# Side-chain changes in a minibinder for 5-formyltetrahydrofolate cyclo-ligase

On this bacterial 5-formyltetrahydrofolate cyclo-ligase, the 64-residue binder covered a surface of tyrosine-bearing and glycine-rich loops bordered by charged side chains. All structures and effects on binding were computed, and none was measured.

Target sequence: MEADLSPVADKATWRKRLRQLRASPEQKVEQQIVAGLKAFLDQRAGLFLFYRAMRTEISLDALAEQLGWRRFATTRTPQSGVLTVHSSAGPMEQHPYGYAQPVAGAAEISIDRISVALVPGLAFDLKGNRLGQGVGYYDELLTRVPDDCLRVGVITDEFIFPELPTEPHDVSMTHIASESGVTAIGELPT

Starting binder: MKTERDLFYEAFQRFIRQGEGSFLDVLKEVVEEYVEENGGDFDAAEFLSLFEDVDEEDLPLFFR

A model of the two together, with the target as the first chain:
């Protein structure tokens, strides 16, 4: 039974409920998501932005291993509060934030070079809306990606909803990747 | 002027330096100090509500 949340409920109510429901993904489900993403990315050129998974997120490390870490960039959270983008093939640090990120001083990559962004979230909806944790790091980053960058929300099927609460300036996804495959917004089942 | 992200990061640095207490208590302290020094336009209650009932092991998710 899916969470029974109304789209008129505010984002805070949604976030609390979704956090209670989230668990680490099953390995089989994660493998299916990675396989779909590999097939999707094999057809594409350029540099892919991804994330280094934390607890309850889908890990994409196997994807980077299969396609080559040099094909991927990831983020660092500096004191300025504006995410910076760096090669995933460079040195990483593992401990101040409980996750892997590029080391301080790593060369920055222009966001203009990103052709596909693989985006985490608590939930996505059938219109491509994303619900994040609320502090705004990824929301700000997404305002800077190129207009033609494909924005792929990565999540399990159970956290894809018909409609999420939204705000006027939220950046929408172009696709959702789940164990059901990578699907363009507008081609998802209602 | 500081953003929610600036205050969040400042609270994390203070929390690590202190080595004791809870992150939420440190964040409340940082936010309250900021509002006292800079006026009440910042919605402290709304911001702090993001962190209610959040497990400490999930706090890193808020940095991205």
């Amino acid at each position: 039974m899916e969470a029974d949340l109304s789209p008129v409920a505010d984002k805070a109510t949604w976030r609390k409920r979704l956090r209670q429901l989230r668990a680490s993904p099953e390995q089989k489900v994660e493998q299916q998501i990675v396989a779909g993403l590999k097939a999707f990315l094999d057809q594409r050129a350029g540099l892919f932005l991804f994330y280094r998974a934390m607890r309850t997120e889908i890990s994409l490390d196997a994807l980077a291993e299969q396609l080559g870490w040099r094909r991927f960039a990831t983020t660092r959270t500096p004191q300025s509060g504006v995410l910076t983008v760096h090669s995933s093939a460079g040195p990483m640090e593992q401990h101040p934030y409980g996750y892997a990120q590029p080391v301080a001083g790593a060369a920055e990559i222009s966001i203009d070079r990103i052709s596909v962004a693989l985006v985490p979230g608590l939930a996505f909806d059938l219109k491509g809306n994303r619900l994040g944790q609320g502090v705004g790091y990824y929301d700000e980053l997404l305002t800077r990606v190129p207009d033609d960058c494909l924005r792929v929300g990565v999540i399990t099927d159970e956290f894809i909803f018909p409609e999420l609460p939204t705000e006027p300036h939220d950046v929408s996804m172009t696709h959702i990747a789940s164990e059901s495959g990578v699907t363009a917004i507008g081609e998802l089942p209602t | 002027m500081k953003t929610e992200r600036d205050l969040f990061y400042e609270a994390f640095q203070r929390f690590i330096r202190q080595g004791e207490g809870s992150f939420l208590d440190v964040l409340k302290e940082v936010v309250e100090e900021y509002v006292e020094e800079n006026g009440g336009d910042f919605d402290a209650a709304e911001f702090l509500s993001l962190f209610e009932d959040v497990d400490e092991e999930d706090l890193p998710l808020f940095f991205r």

Each round changed the parent sequence, meaning the best design up to that point.

## Round 1: F51N + D58R

Binder Phe51 in helix 3 lay against target Val135, and Asp58 in helix 4 paired with target Arg55. The predicted effect on binding was strongly unfavorable. No reliable pose emerged, possibly because a hydrophobic contact was removed and two arginines were brought together.

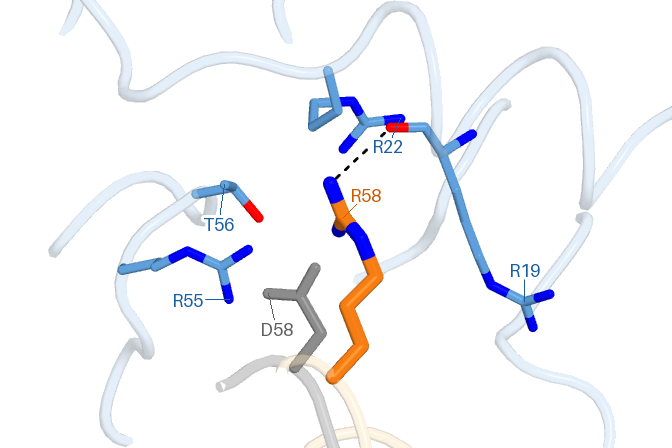
D58R with target Arg19, Arg22 and Arg55, showing the old side chain in gray, the new in orange and target residues in blue. Each close-up shows one of several predicted models, with close polar atoms joined by dashes; some don't hold up in repeat predictions, and the text doesn't count them.

## Round 2: L61H + F62V

In helix 4, Leu61 touched target Met54, Glu57 and Gln133, while Phe62 touched target Arg19, Gln133 and Val135. The computed verdict was strongly destabilizing for binding. The model could not place the binder confidently, suggesting a need for hydrophobic bulk here.

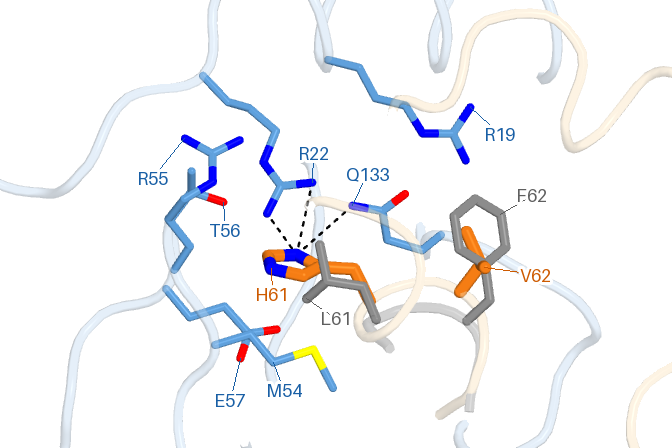
L61H + F62V with target Arg19, Met54, Glu57 and Gln133.

## Round 3: L50V + F62T

Leu50 in helix 3 contacted target Gly134 and made a backbone hydrogen bond to target Arg19, which Phe62 also touched. The prediction was a large loss in affinity. The pose became uncertain; both replacements are shorter and β-branched, which may weaken packing and helices alike.

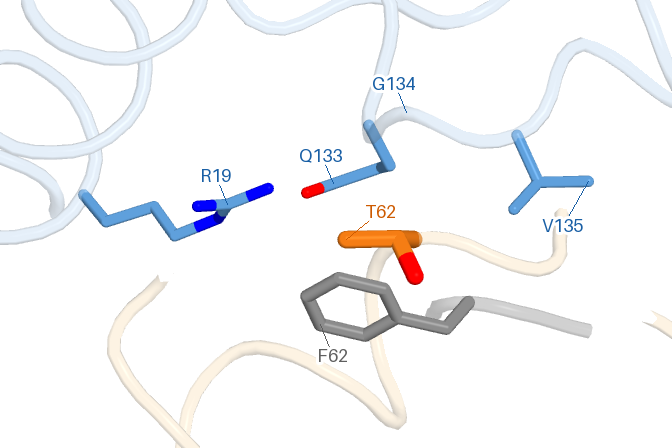
F62T with target Arg19, Gln133, Gly134 and Val135.

## Round 4: E4K + D6E

In helix 1, Glu4 had no lasting target contact, and Asp6 grazed target Gln79 and Ser80. The variant was predicted to bind more avidly and became the parent sequence. Lys4 brushed target Gly134 and Val135, Glu6 rested on target Ser80, and binder Arg5 gained a backbone hydrogen bond to target Tyr137. Glutamate's longer reach may have helped, though neither change was tested alone.

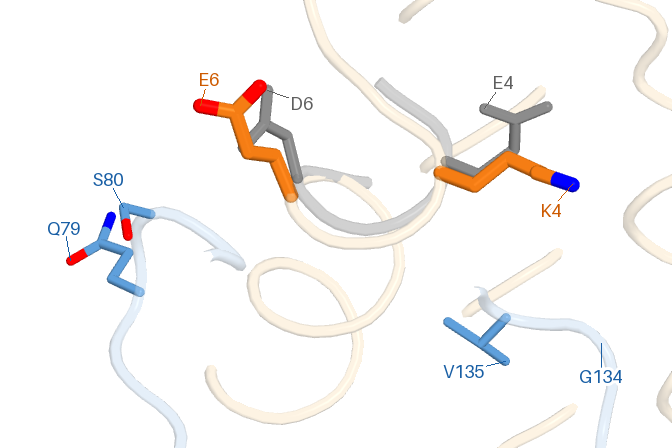
E4K + D6E with target Gln79, Ser80, Gly134 and Val135.

## Round 5: F8H + G40L

Phe8 in helix 1 leaned on target Val135, while loop residue Gly40 made no stable target contact. In the model, the pair left the binder much worse at binding. His8 kept Val135 and added packing and a hydrogen bond with target Tyr137, while Leu40 stayed unengaged. These contacts do not explain the loss.

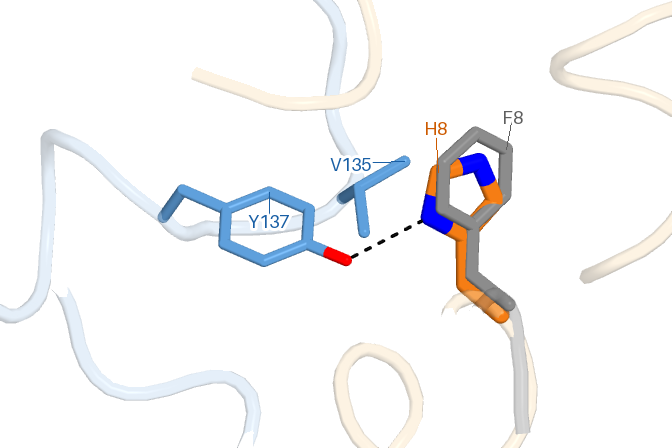
F8H with target Val135 and Tyr137.

## Round 6: F12L + E52D

Phe12 in helix 1 covered target His95, Pro96 and Tyr97; loop residue Glu52 had no consistent partner. The computed effect was strongly unfavorable. No dependable pose remained, perhaps because leucine cannot match a flat ring against these cyclic side chains.

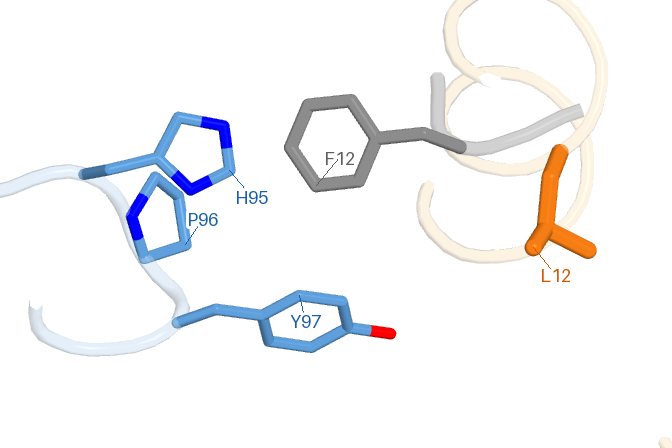
F12L, overlaid on the parent's pose, with target His95, Pro96 and Tyr97.

## Round 7: L50M + F51M

Leu50 met target Arg19 and Gly134, and Phe51 met target Val135. The modelled verdict was destabilizing for binding. Met50 kept its predecessor's contacts and reached Val135, but Met51 lost steady contact. A flexible chain may have substituted poorly for the ring.

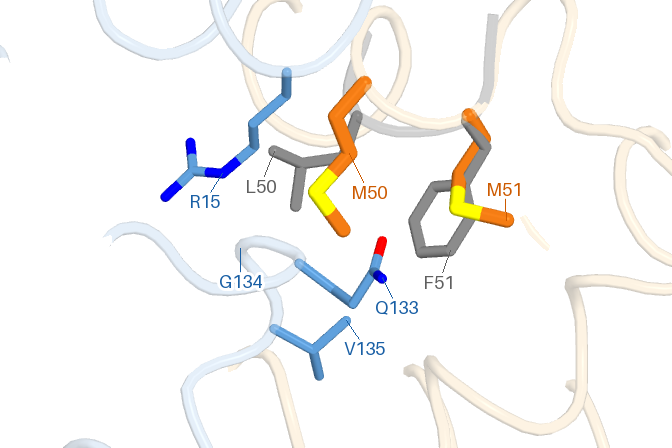
L50M + F51M with target Gln133, Gly134 and Val135.

## Round 8: F63K + R64I

Phe63 in helix 4 touched target His95, Tyr97 and Tyr99, with a backbone hydrogen bond to target Thr77. Terminal Arg64 lay against target Tyr51, Met54 and Tyr138, hydrogen-bonded to the target's Arg52 backbone and paired with its Glu57. A large drop in affinity was predicted. The binder had no convincing placement, plausibly from losing aromatic packing and polar bonds together.

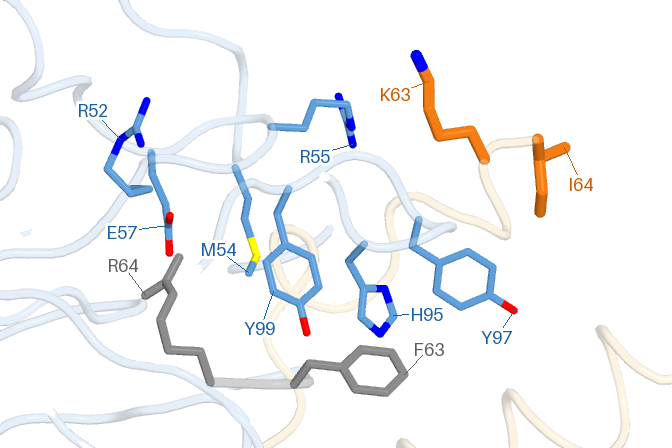
F63K + R64I, overlaid on the parent's pose, with target Met54, Glu57, Tyr97 and Tyr99.

## Round 9: K4H + R5L

Lys4 skimmed target Gly134 and Val135. Arg5 spanned target Gly81, Val135, Gly136, Tyr137 and Glu140, hydrogen-bonding to Gly81 and Tyr137. The variant was expected to bind less avidly than its parent. His4 gained a hydrogen bond to the Val135 backbone, but Leu5 lost both bonds along with Gly136 and Glu140, and binder Phe8 left Val135. Arginine's reach and polar tip were probably missed.

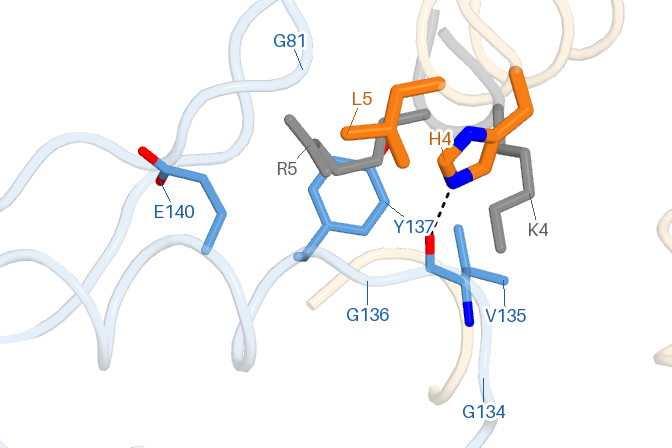
K4H + R5L with target Gly81, Val135, Tyr137 and Glu140.

## Round 10: F15L + D53Y

Phe15 in helix 1 rested on target Tyr97, and loop residue Asp53 formed a salt bridge with target Lys16. The changes left the binder far worse at binding in the model. Its position became uncertain, and losing either the ring contact or the charge pair could be responsible.

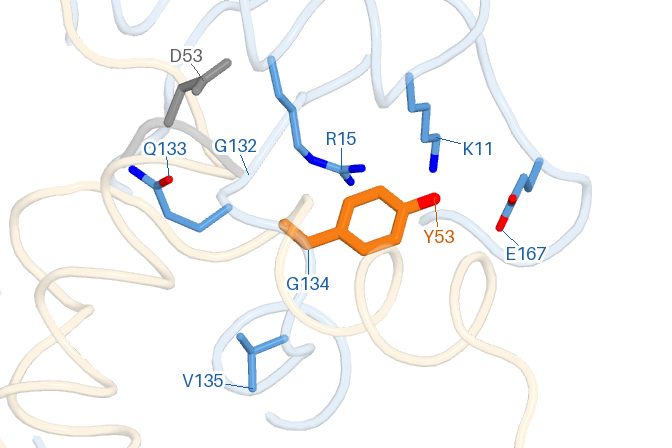
D53Y, overlaid on the parent's pose, with target Lys11, Arg15 and Gln133.

## Round 11: Y9L + R64Y

Tyr9 in helix 1 lay along target Thr77, Pro78 and Gln79, while Arg64 paired with target Glu57 beside the target's Tyr51 and Tyr138. The predicted effect was strongly unfavorable. No trustworthy pose resulted. Leucine may cover the loop poorly, or tyrosine may be too bulky at position 64.

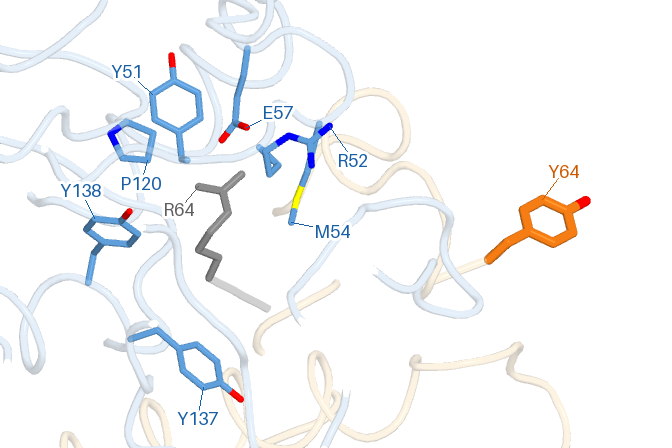
R64Y, overlaid on the parent's pose, with target Tyr51, Met54, Glu57 and Tyr138.

## Round 12: L59V + R64H

Leu59 in helix 4 touched target Tyr97, and Arg64 engaged target Tyr51, Arg52, Met54, Glu57 and Tyr138. The computed verdict was strongly stabilizing for binding, and this variant became the parent sequence.

Val59 made no regular target contact. His64 kept Tyr51, Met54 and Tyr138, gave up Arg52 and replaced the Glu57 salt bridge with a hydrogen bond. It also reached target Pro120 and made a backbone hydrogen bond to target Arg130. Binder Phe63 packed against target Thr77 and Tyr137, losing target His95 and its Thr77 hydrogen bond, while binder Phe12 traded target Pro96 for Tyr99. A compact polar ring may fit this pocket better than arginine, isoleucine or tyrosine, although L59V could have contributed.

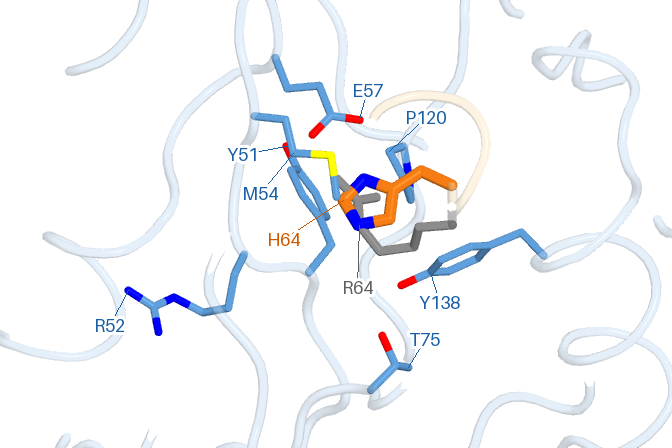
R64H with target Tyr51, Met54, Glu57, Pro120 and Tyr138.

## Round 13: R5F + F8H

Arg5 hydrogen-bonded to target Gly81 and Tyr137, and Phe8 now touched target Val135 and Tyr137. The prediction was a steep loss in affinity. No confident placement was found. Phenylalanine lacks arginine's hydrogen-bond donors, and His8 had also accompanied the loss in round 5.

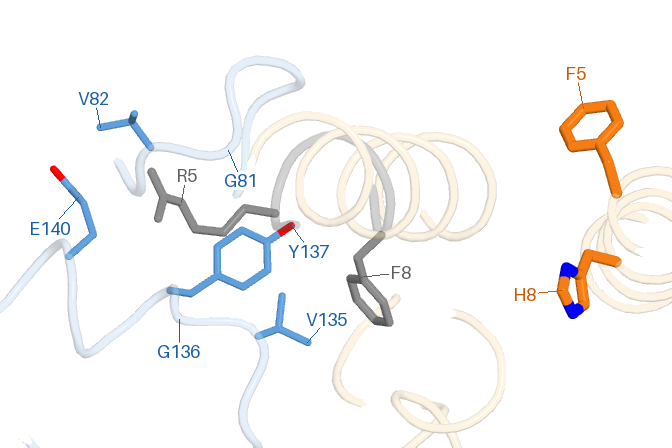
R5F + F8H, overlaid on the parent's pose, with target Gly81, Val135, Tyr137 and Glu140.

## Round 14: R5H + E56Q

Arg5 stretched from target Gly81 to Glu140, while binder Glu56 in helix 4 only brushed target Tyr97. The variant was predicted to bind less avidly. Gln56 kept that light touch, and His5 hydrogen-bonded to the target backbone at Gly81, Val135 and Tyr137 but lost Glu140. As with leucine and phenylalanine, lacking a long cationic side chain may have mattered.

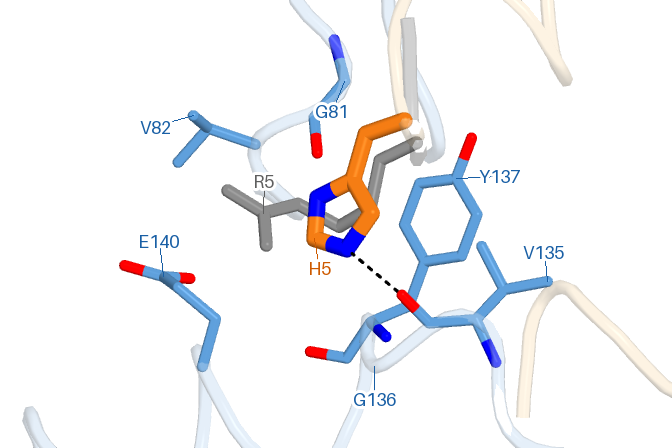
R5H with target Gly81, Val135, Tyr137 and Glu140.

## Round 15: E6R + F8Y

Glu6 sat on target Ser80, and Phe8 on target Val135 and Tyr137. In the model, the binder became much worse at binding. Arg6 only grazed target Gln79 and Ser80, while Tyr8 kept both partners. The charge reversal, or a polar ring at position 8 as with histidine, may have been costly.

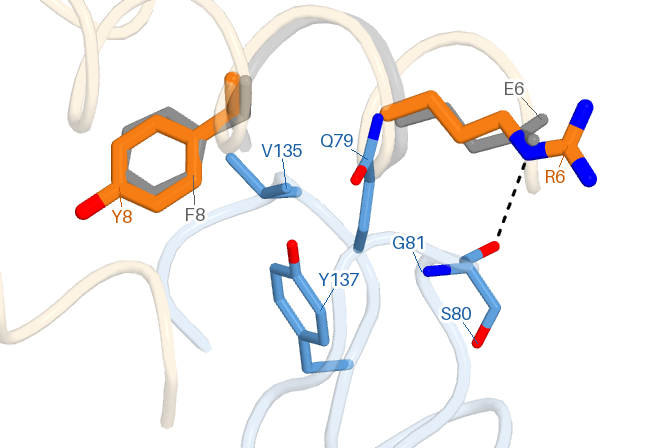
E6R + F8Y with target Gln79, Ser80, Val135 and Tyr137.

## Round 16: F15Y + F62A

Phe15 contacted target Tyr97, and Phe62 contacted target Arg19, Gln133 and Val135. The computed effect was strongly unfavorable. The pose was unresolved. Alanine probably left a gap, though the added hydroxyl at position 15 may also have interfered.

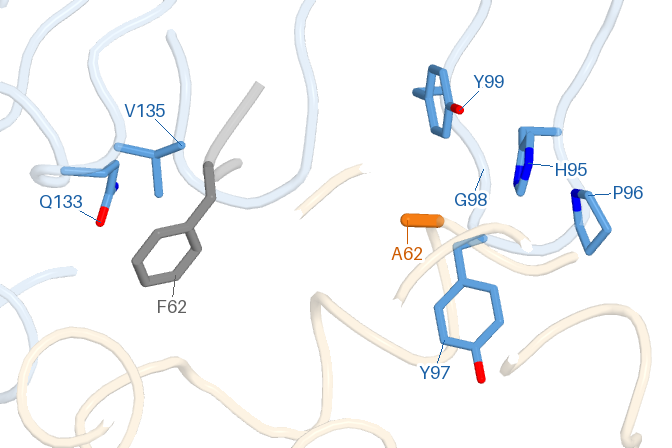
F62A, overlaid on the parent's pose, with target Tyr97, Tyr99, Gln133 and Val135.

## Round 17: L61K + F62L

Leu61 lay against target Met54 and Glu57, beside Phe62 on target Arg19, Gln133 and Val135. The modelled verdict was strongly destabilizing for binding. No reliable pose appeared. Lysine, like histidine, may be too polar against Met54, and leucine was another non-aromatic substitute for Phe62.

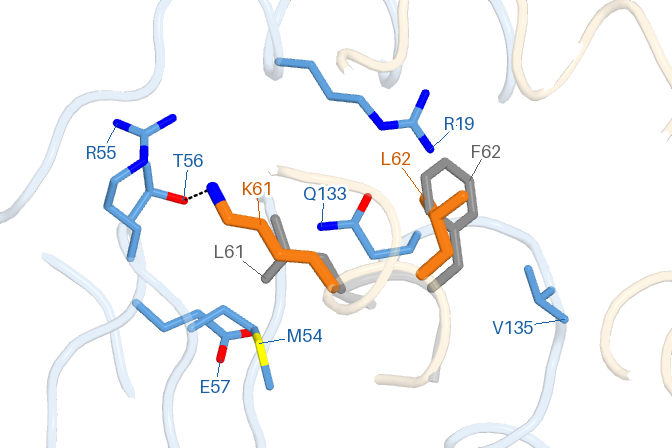
L61K + F62L with target Arg19, Met54, Glu57 and Val135.

## The resulting design

The best design came from round 12 and carried E4K + D6E + L59V + R64H. It was predicted to bind far better than the starting binder, with a confidently modelled interface.

Final binder: MKTKRELFYEAFQRFIRQGEGSFLDVLKEVVEEYVEENGGDFDAAEFLSLFEDVDEEDVPLFFH

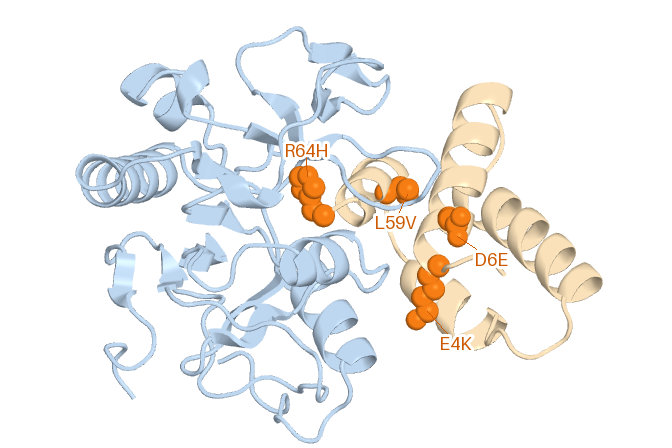
The final complex, with the target pale blue, the binder pale orange and side chains that differ from the start as orange spheres.

## What the predictions favor

Because changes came in pairs, the preferences at single positions are inferences. On helix 1, the predictions favor long, cationic Arg5 between target Gly81 and Glu140, with Lys4 and Glu6 beside it. They also favor the rings of binder Phe8, Tyr9, Phe12 and Phe15, which cover the target's loops and tyrosines. On helix 3, binder Leu50 and Phe51 suit target Gly134 and Val135.

Toward the C-terminus, the favored pattern is acidic residues at binder positions 57 and 58 facing target Arg55, followed by Val59, Pro60 and hydrophobic Leu61, Phe62 and Phe63. Compact, polar His64 suits the pocket formed by target Tyr51, Met54, Glu57 and Tyr138.

The predictions argue against shrinking Phe62, since every variant that did so lost its pose. They also disfavor replacing Arg5, adding polarity at binder positions 8 or 61, and placing a positive charge opposite target Arg55. Extra hydrogen bonds alone did not ensure better predicted binding.